Designing a minibinder against a Pyramidobacter DUF559 domain-containing protein

Target sequence: MLKNDFAKSISKNTDESFELEFAFAAPERRWRADIAFPRVKVAVEIDGGTWTLGRHNRPGSVLKDMEKGNGYATRGWLVFHAPWEWIEDGEKVSELKEAVCKAIEKRQIEIFYGLGR

Starting minibinder: GIEIVKDANGGAIYAAYVPDEKKAMIMIRKRGISKEKVKETLKKILSKYPAKEIIVEVLNKGVPTLLESDDPEEIIKNVLEVMEKLDEEDKQ

All structures here are computer models, and every effect on binding is predicted from them rather than measured.

Round 1. The swap I26G removes a side chain from the binder's third strand, where I26 only grazes target F112. Predicted binding deteriorates sharply against the starting design, which remains the incumbent. The variant finds no reliable pose. With so little direct contact to lose, the likely cause is structural: glycine favors strands poorly and may loosen the sheet that faces the target.

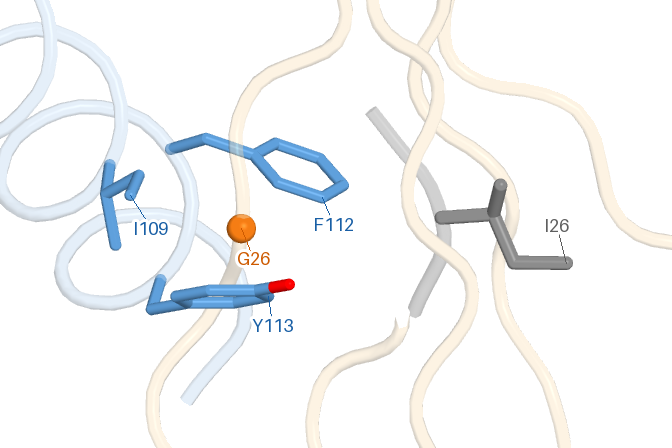
I26G, laid onto the earlier pose near target I109, F112 and Y113, with the old side chain gray, the new one orange and target residues blue. Each close-up shows one of several predicted models, with close polar atoms joined by dashes; the description keeps to bonds found in a majority of the models.

Round 2. G11D changes a residue in the binder's second strand that has no lasting target contact. It probably makes no difference to binding and is not kept. D11 sits near the like charge of target E105, which loses its salt bridge to binder K6 and its packing with Y14 but gains packing with R29. These changes may roughly cancel.

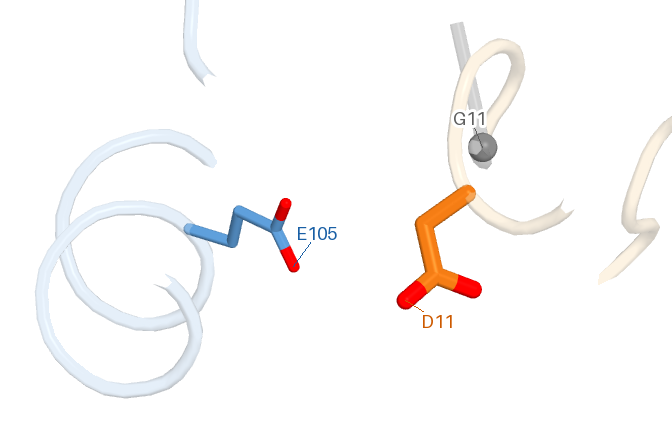
G11D beside target E105.

Round 3. Next is N60H, in the fourth strand, where the asparagine hardly reaches target D15. The predicted call is greatly enhanced binding, and the variant becomes the incumbent. H60 both hydrogen-bonds to D15 and packs against it, while binder K61 gains a backbone-to-backbone hydrogen bond to the same residue. The imidazole ring, offering a donor and a flat surface together, seems to secure this target loop.

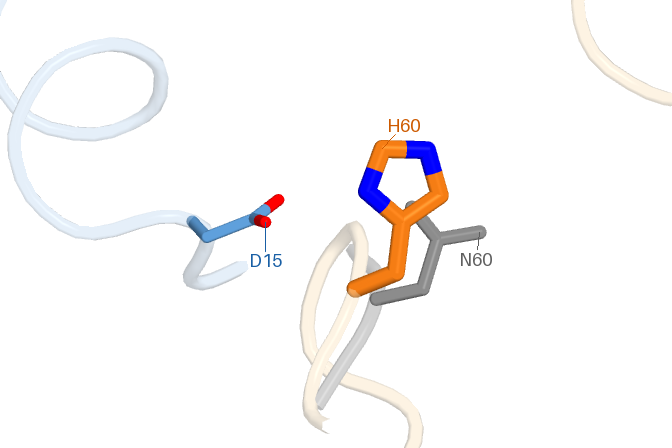
N60H beside target D15.

Round 4. E57L replaces a fourth-strand glutamate that rests against target F112. Carrying it, the design is probably a much weaker binder than the incumbent, so E57 stays. Leucine still packs on F112 and binder R29 picks up target D15, but binder L66 loses F112. A hydrophobic side chain looks a natural partner for phenylalanine, yet glutamate's reach or charge may matter more here.

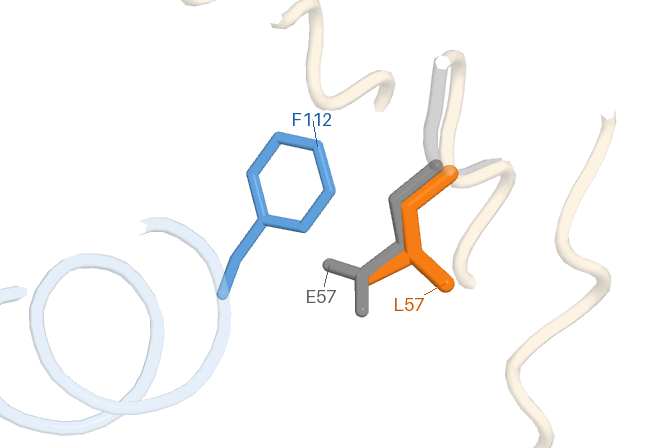
E57L beside target F112.

Round 5. N9D/T41S alters a binder loop and the first helix, at two positions without steady target contacts. The variant probably binds more strongly, and both swaps join the incumbent. Neither new residue makes a steady contact in this model, so the interface does not explain the gain, and the credit cannot be assigned to either swap.

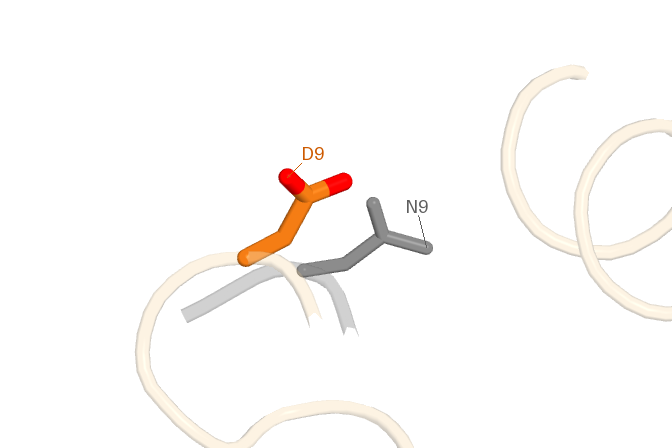
N9D, with no target residue close enough to draw.

Round 6. A15N changes a second-strand alanine that just brushes target Y113. Predicted binding improves over the incumbent, and the swap is carried forward. N15 makes a backbone hydrogen bond to Y113, binder I2 and V18 now pack on that tyrosine, and K6 gains a salt bridge to target E105, although L66 loses its packing on F112. The gain plausibly comes from the sheet settling more closely around Y113.

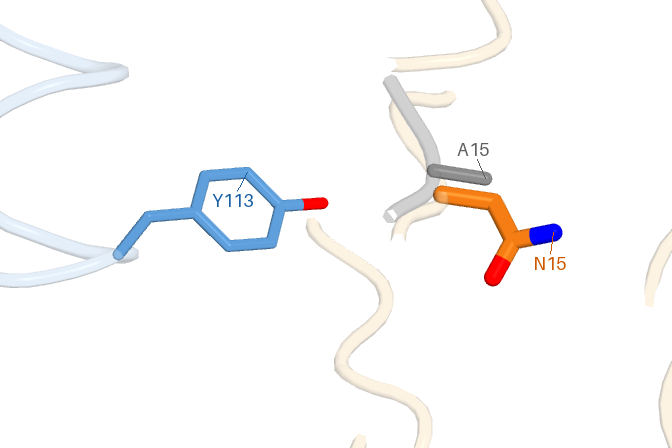
A15N beside target Y113.

Round 7. E57M returns to the binder glutamate lying against target F112. It probably impairs binding severely and is dropped. Methionine keeps that packing, but other contacts go, including binder V18 on target Y113 and the hydrogen bond from H60 to target D15. As with leucine, touching F112 is not enough, and removing the carboxylate may shift how the binder sits.

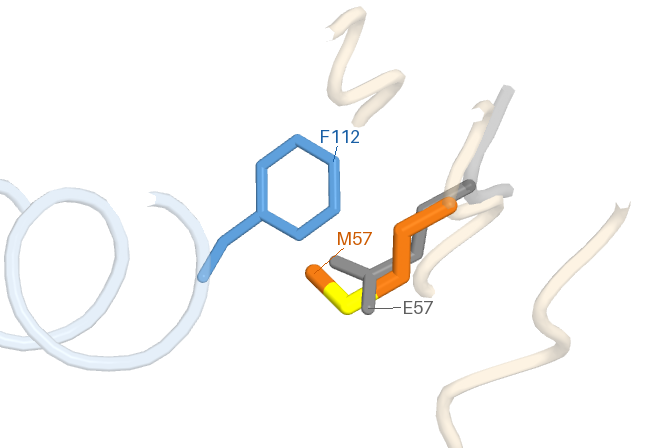
E57M beside target F112.

Round 8. R29H comes next, at a third-strand arginine that packs on target T14 and hydrogen-bonds to Q108. The prediction is reduced binding, so R29 stays. Histidine keeps both contacts and adds a hydrogen bond to the T14 backbone, while binder M27 loses target I109. The extra bond evidently does not compensate, perhaps because arginine's length or positive charge suits this spot near the target's acidic D15 and E105.

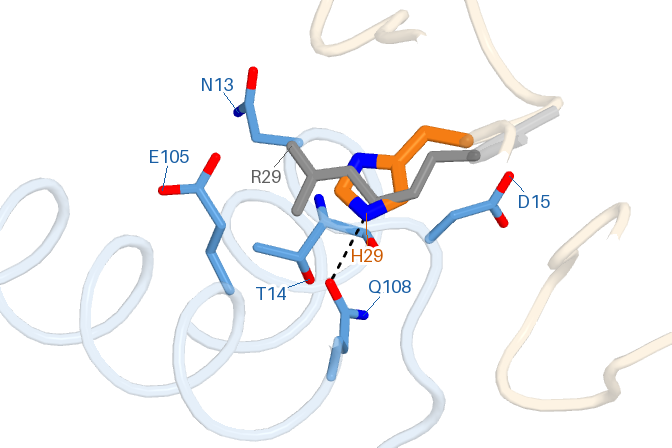
R29H among target N13, T14, D15, E105 and Q108.

Round 9. E57D shortens the side chain on target F112 by one carbon while keeping its charge. With it, the design is probably a weaker binder, and the incumbent stands. D57 still packs on F112, but target Y113 loses its backbone hydrogen bond with binder A16 and its packing with V18. The setback is smaller than with leucine or methionine, suggesting that both charge and length count.

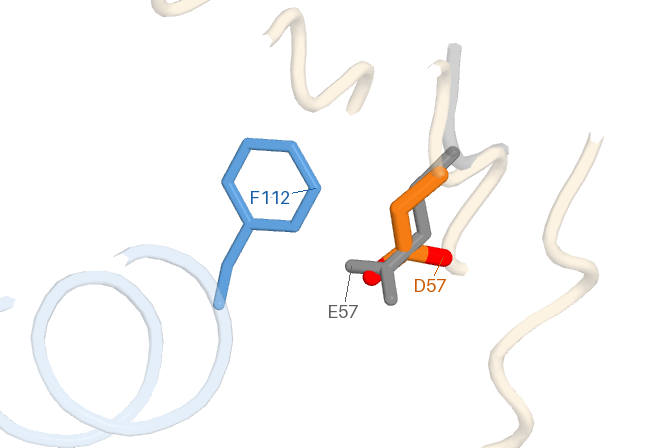
E57D beside target F112.

Round 10. L66V trims a fifth-strand leucine that by now only skims target F112. The variant probably binds about as strongly as the incumbent and is not adopted. Valine makes no steady target contact, so this marginal touch appears dispensable.

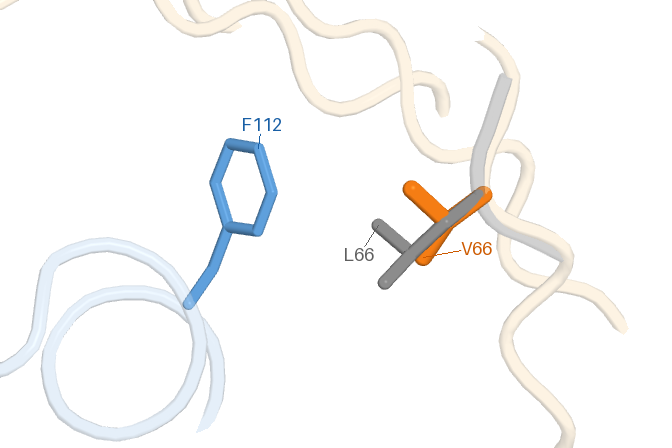
L66V near target F112.

Round 11. G10A adds a methyl group in a binder loop, where the glycine lightly touches target N13. Predicted binding falls far below the incumbent's, and G10 stays. A10 has no steady target contact. Binder R31 gains a salt bridge to target D15, but A16 loses its backbone hydrogen bond to Y113 and M27 loses I109. The loop may need a backbone shape that only glycine adopts easily.

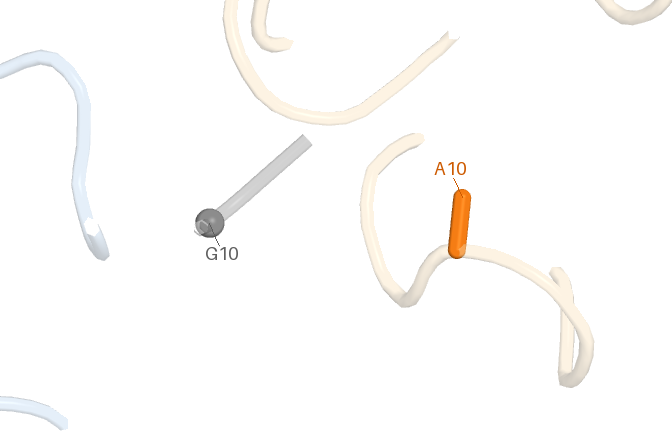
G10A, with the old binder laid onto the new pose and no target residue close enough to draw.

Round 12. M27L changes a third-strand methionine that lies across target Q108, I109 and F112. It probably leaves binding unchanged, and the incumbent keeps M27. Leucine packs only on F112, and binder G62 loses its backbone hydrogen bond to target R39. A nonpolar side chain against F112 seems to supply most of what this position needs.

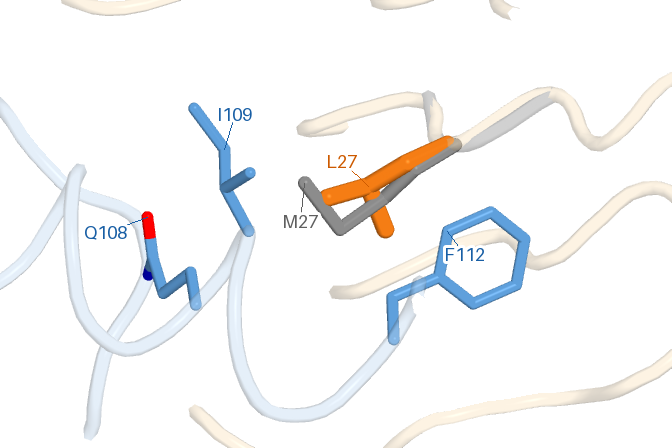
M27L against target Q108, I109 and F112.

Round 13. M27R puts a charged side chain at the same position, facing target Q108, I109 and F112. The predicted call is greatly reduced binding, and the swap is discarded. No dependable pose emerges. Since leucine is tolerated, the likely problem is the cost of burying a bulky guanidinium group against a largely hydrophobic patch.

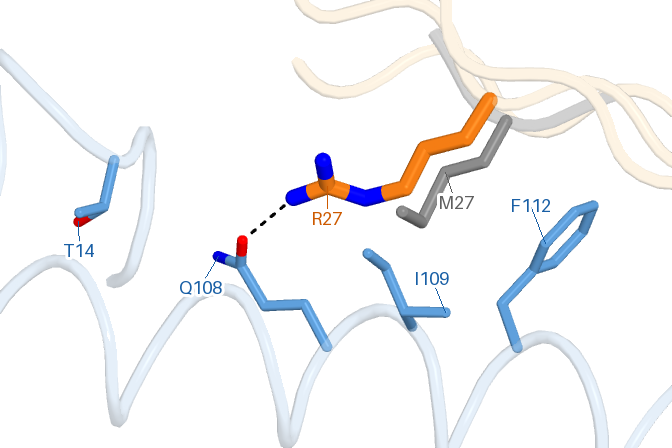
M27R with target T14, Q108, I109 and F112.

Round 14. E57L is tried again, now in an incumbent that also carries N9D/A15N/T41S, with the glutamate still on target F112. The result is probably a much weaker binder, and E57 is retained. Leucine keeps F112 and binder Y14 gains packing on target Y113, but A16 and V18 lose contacts with that tyrosine. The same outcome in two backgrounds strengthens the case for glutamate.

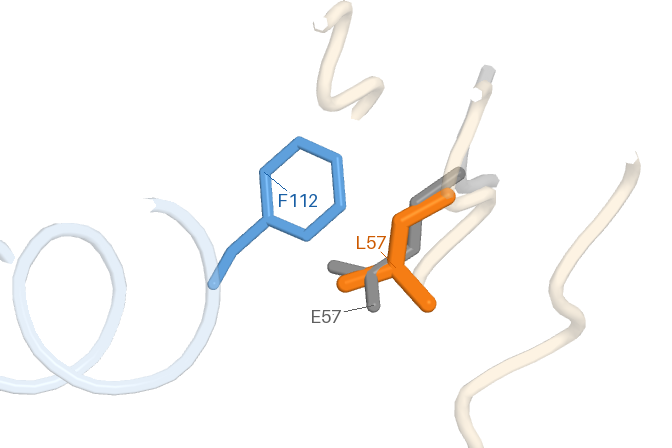
E57L in the later background, beside target F112.

Round 15. E81K reverses a charge in the binder's second helix, at a residue with no regular target contact. The variant probably binds as strongly as the incumbent and is not kept. Lysine makes no steady contact either, consistent with a position away from the interface.

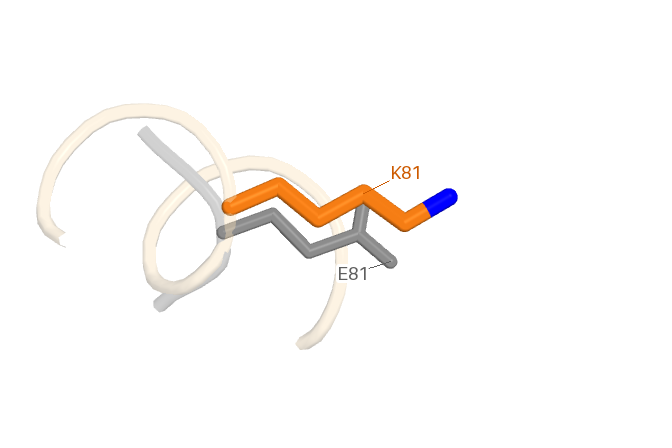
E81K, with no target residue near enough to draw.

Round 16. R29E/G32Q changes both the arginine that contacts target T14 and Q108 and a nearby loop glycine with no steady contact. Predicted binding deteriorates steeply, and neither swap is kept. The model cannot place this variant with confidence. E29 could be repelled by target D15 and E105, or Q32 could strain the loop, and the round cannot separate the two.

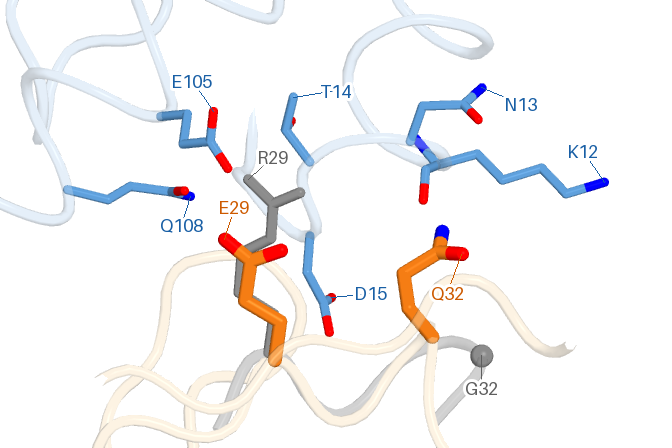
R29E/G32Q, laid onto the earlier pose near target K12, N13, T14, D15, E105 and Q108.

Round 17. R31Q neutralizes a binder loop arginine that packs on target K12 and D15, makes a backbone hydrogen bond to D15, and sits near the like charge of K12. It probably impairs binding, so R31 stays. Glutamine keeps the packing and the bond. Binder I2 and I4 gain packing on target L115 and Y113 respectively, while A16 loses its bond to Y113 and M27 loses I109. A positive charge near D15 may be worth more than relief from K12.

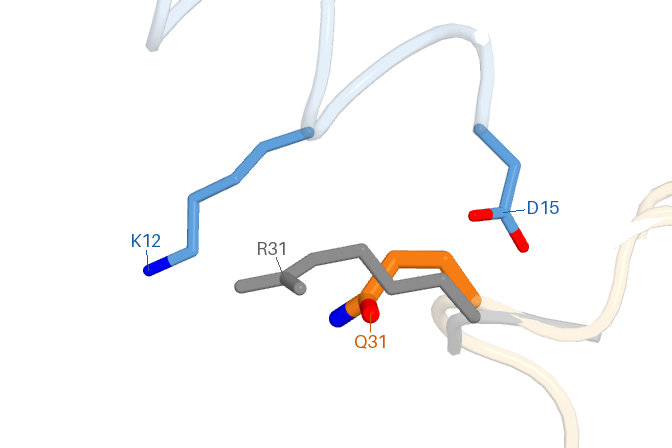
R31Q beside target K12 and D15.

Round 18. R29L places a hydrophobic residue where the binder's arginine packs on target T14 and bonds to Q108. The prediction is reduced binding, and the incumbent is unchanged. Leucine only grazes target T14, D15 and Q108, and the backbone hydrogen bonds from binder A16 to Y113 and G62 to R39 disappear. Like histidine, it lacks arginine's reach and full charge, which may be the shared shortcoming.

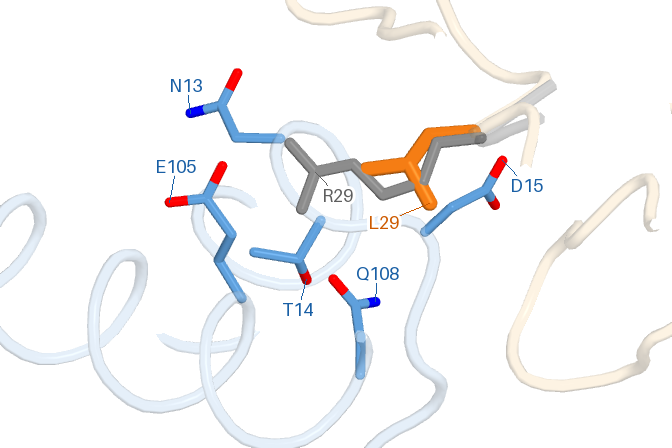
R29L among target N13, T14, D15, E105 and Q108.

Round 19. R31K keeps the positive charge on the binder residue that lies against target K12 and D15. Carrying it, the design is probably no different a binder from the incumbent, which stands. Lysine retains the packing and backbone hydrogen bond with D15 but no longer packs on K12. Set beside glutamine, this suggests that charge matters more here than the arginine group itself.

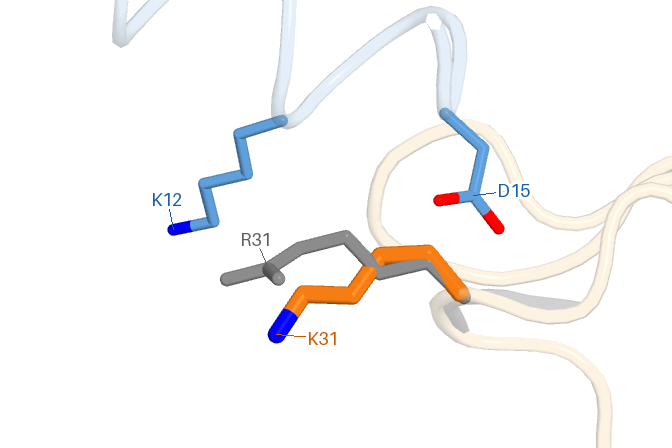
R31K beside target K12 and D15.

The best design overall carries N9D/A15N/T41S/N60H. It is predicted to bind far more strongly than the start, with a confidently modelled interface in which binder D9 also packs on target K12.

Final sequence: GIEIVKDADGGAIYNAYVPDEKKAMIMIRKRGISKEKVKESLKKILSKYPAKEIIVEVLHKGVPTLLESDDPEEIIKNVLEVMEKLDEEDKQ

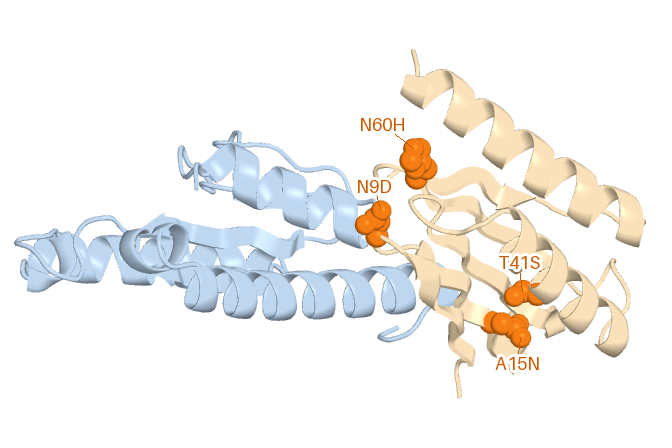
The whole final complex, with the target pale blue, the binder pale orange and the side chains that differ from the start as orange spheres.

The predictions favor a binder that holds two parts of this target. One is the helix bearing E105, Q108, I109, F112 and Y113. There, binder position 27 wants a nonpolar side chain, methionine or leucine, alongside M25, and position 57 does best with glutamate despite facing a phenylalanine. Asparagine is favored over alanine at binder position 15, with I2, A16 and V18 gathered around target Y113, while K6 and Y14 engage target E105.

The other part is the stretch from target K12 to D15. It favors histidine at binder position 60, arginine at 29 and a positive residue at 31, with backbone hydrogen bonds from binder residues 30, 31, 61 and 62 converging on D15.

The models argue against arginine at binder position 27, against hydrophobic or shorter residues at 57, and against giving up the positive charge at 29 or 31. They also favor leaving G10 and I26 alone: both scarcely touch the target, yet they may hold the binding surface in shape.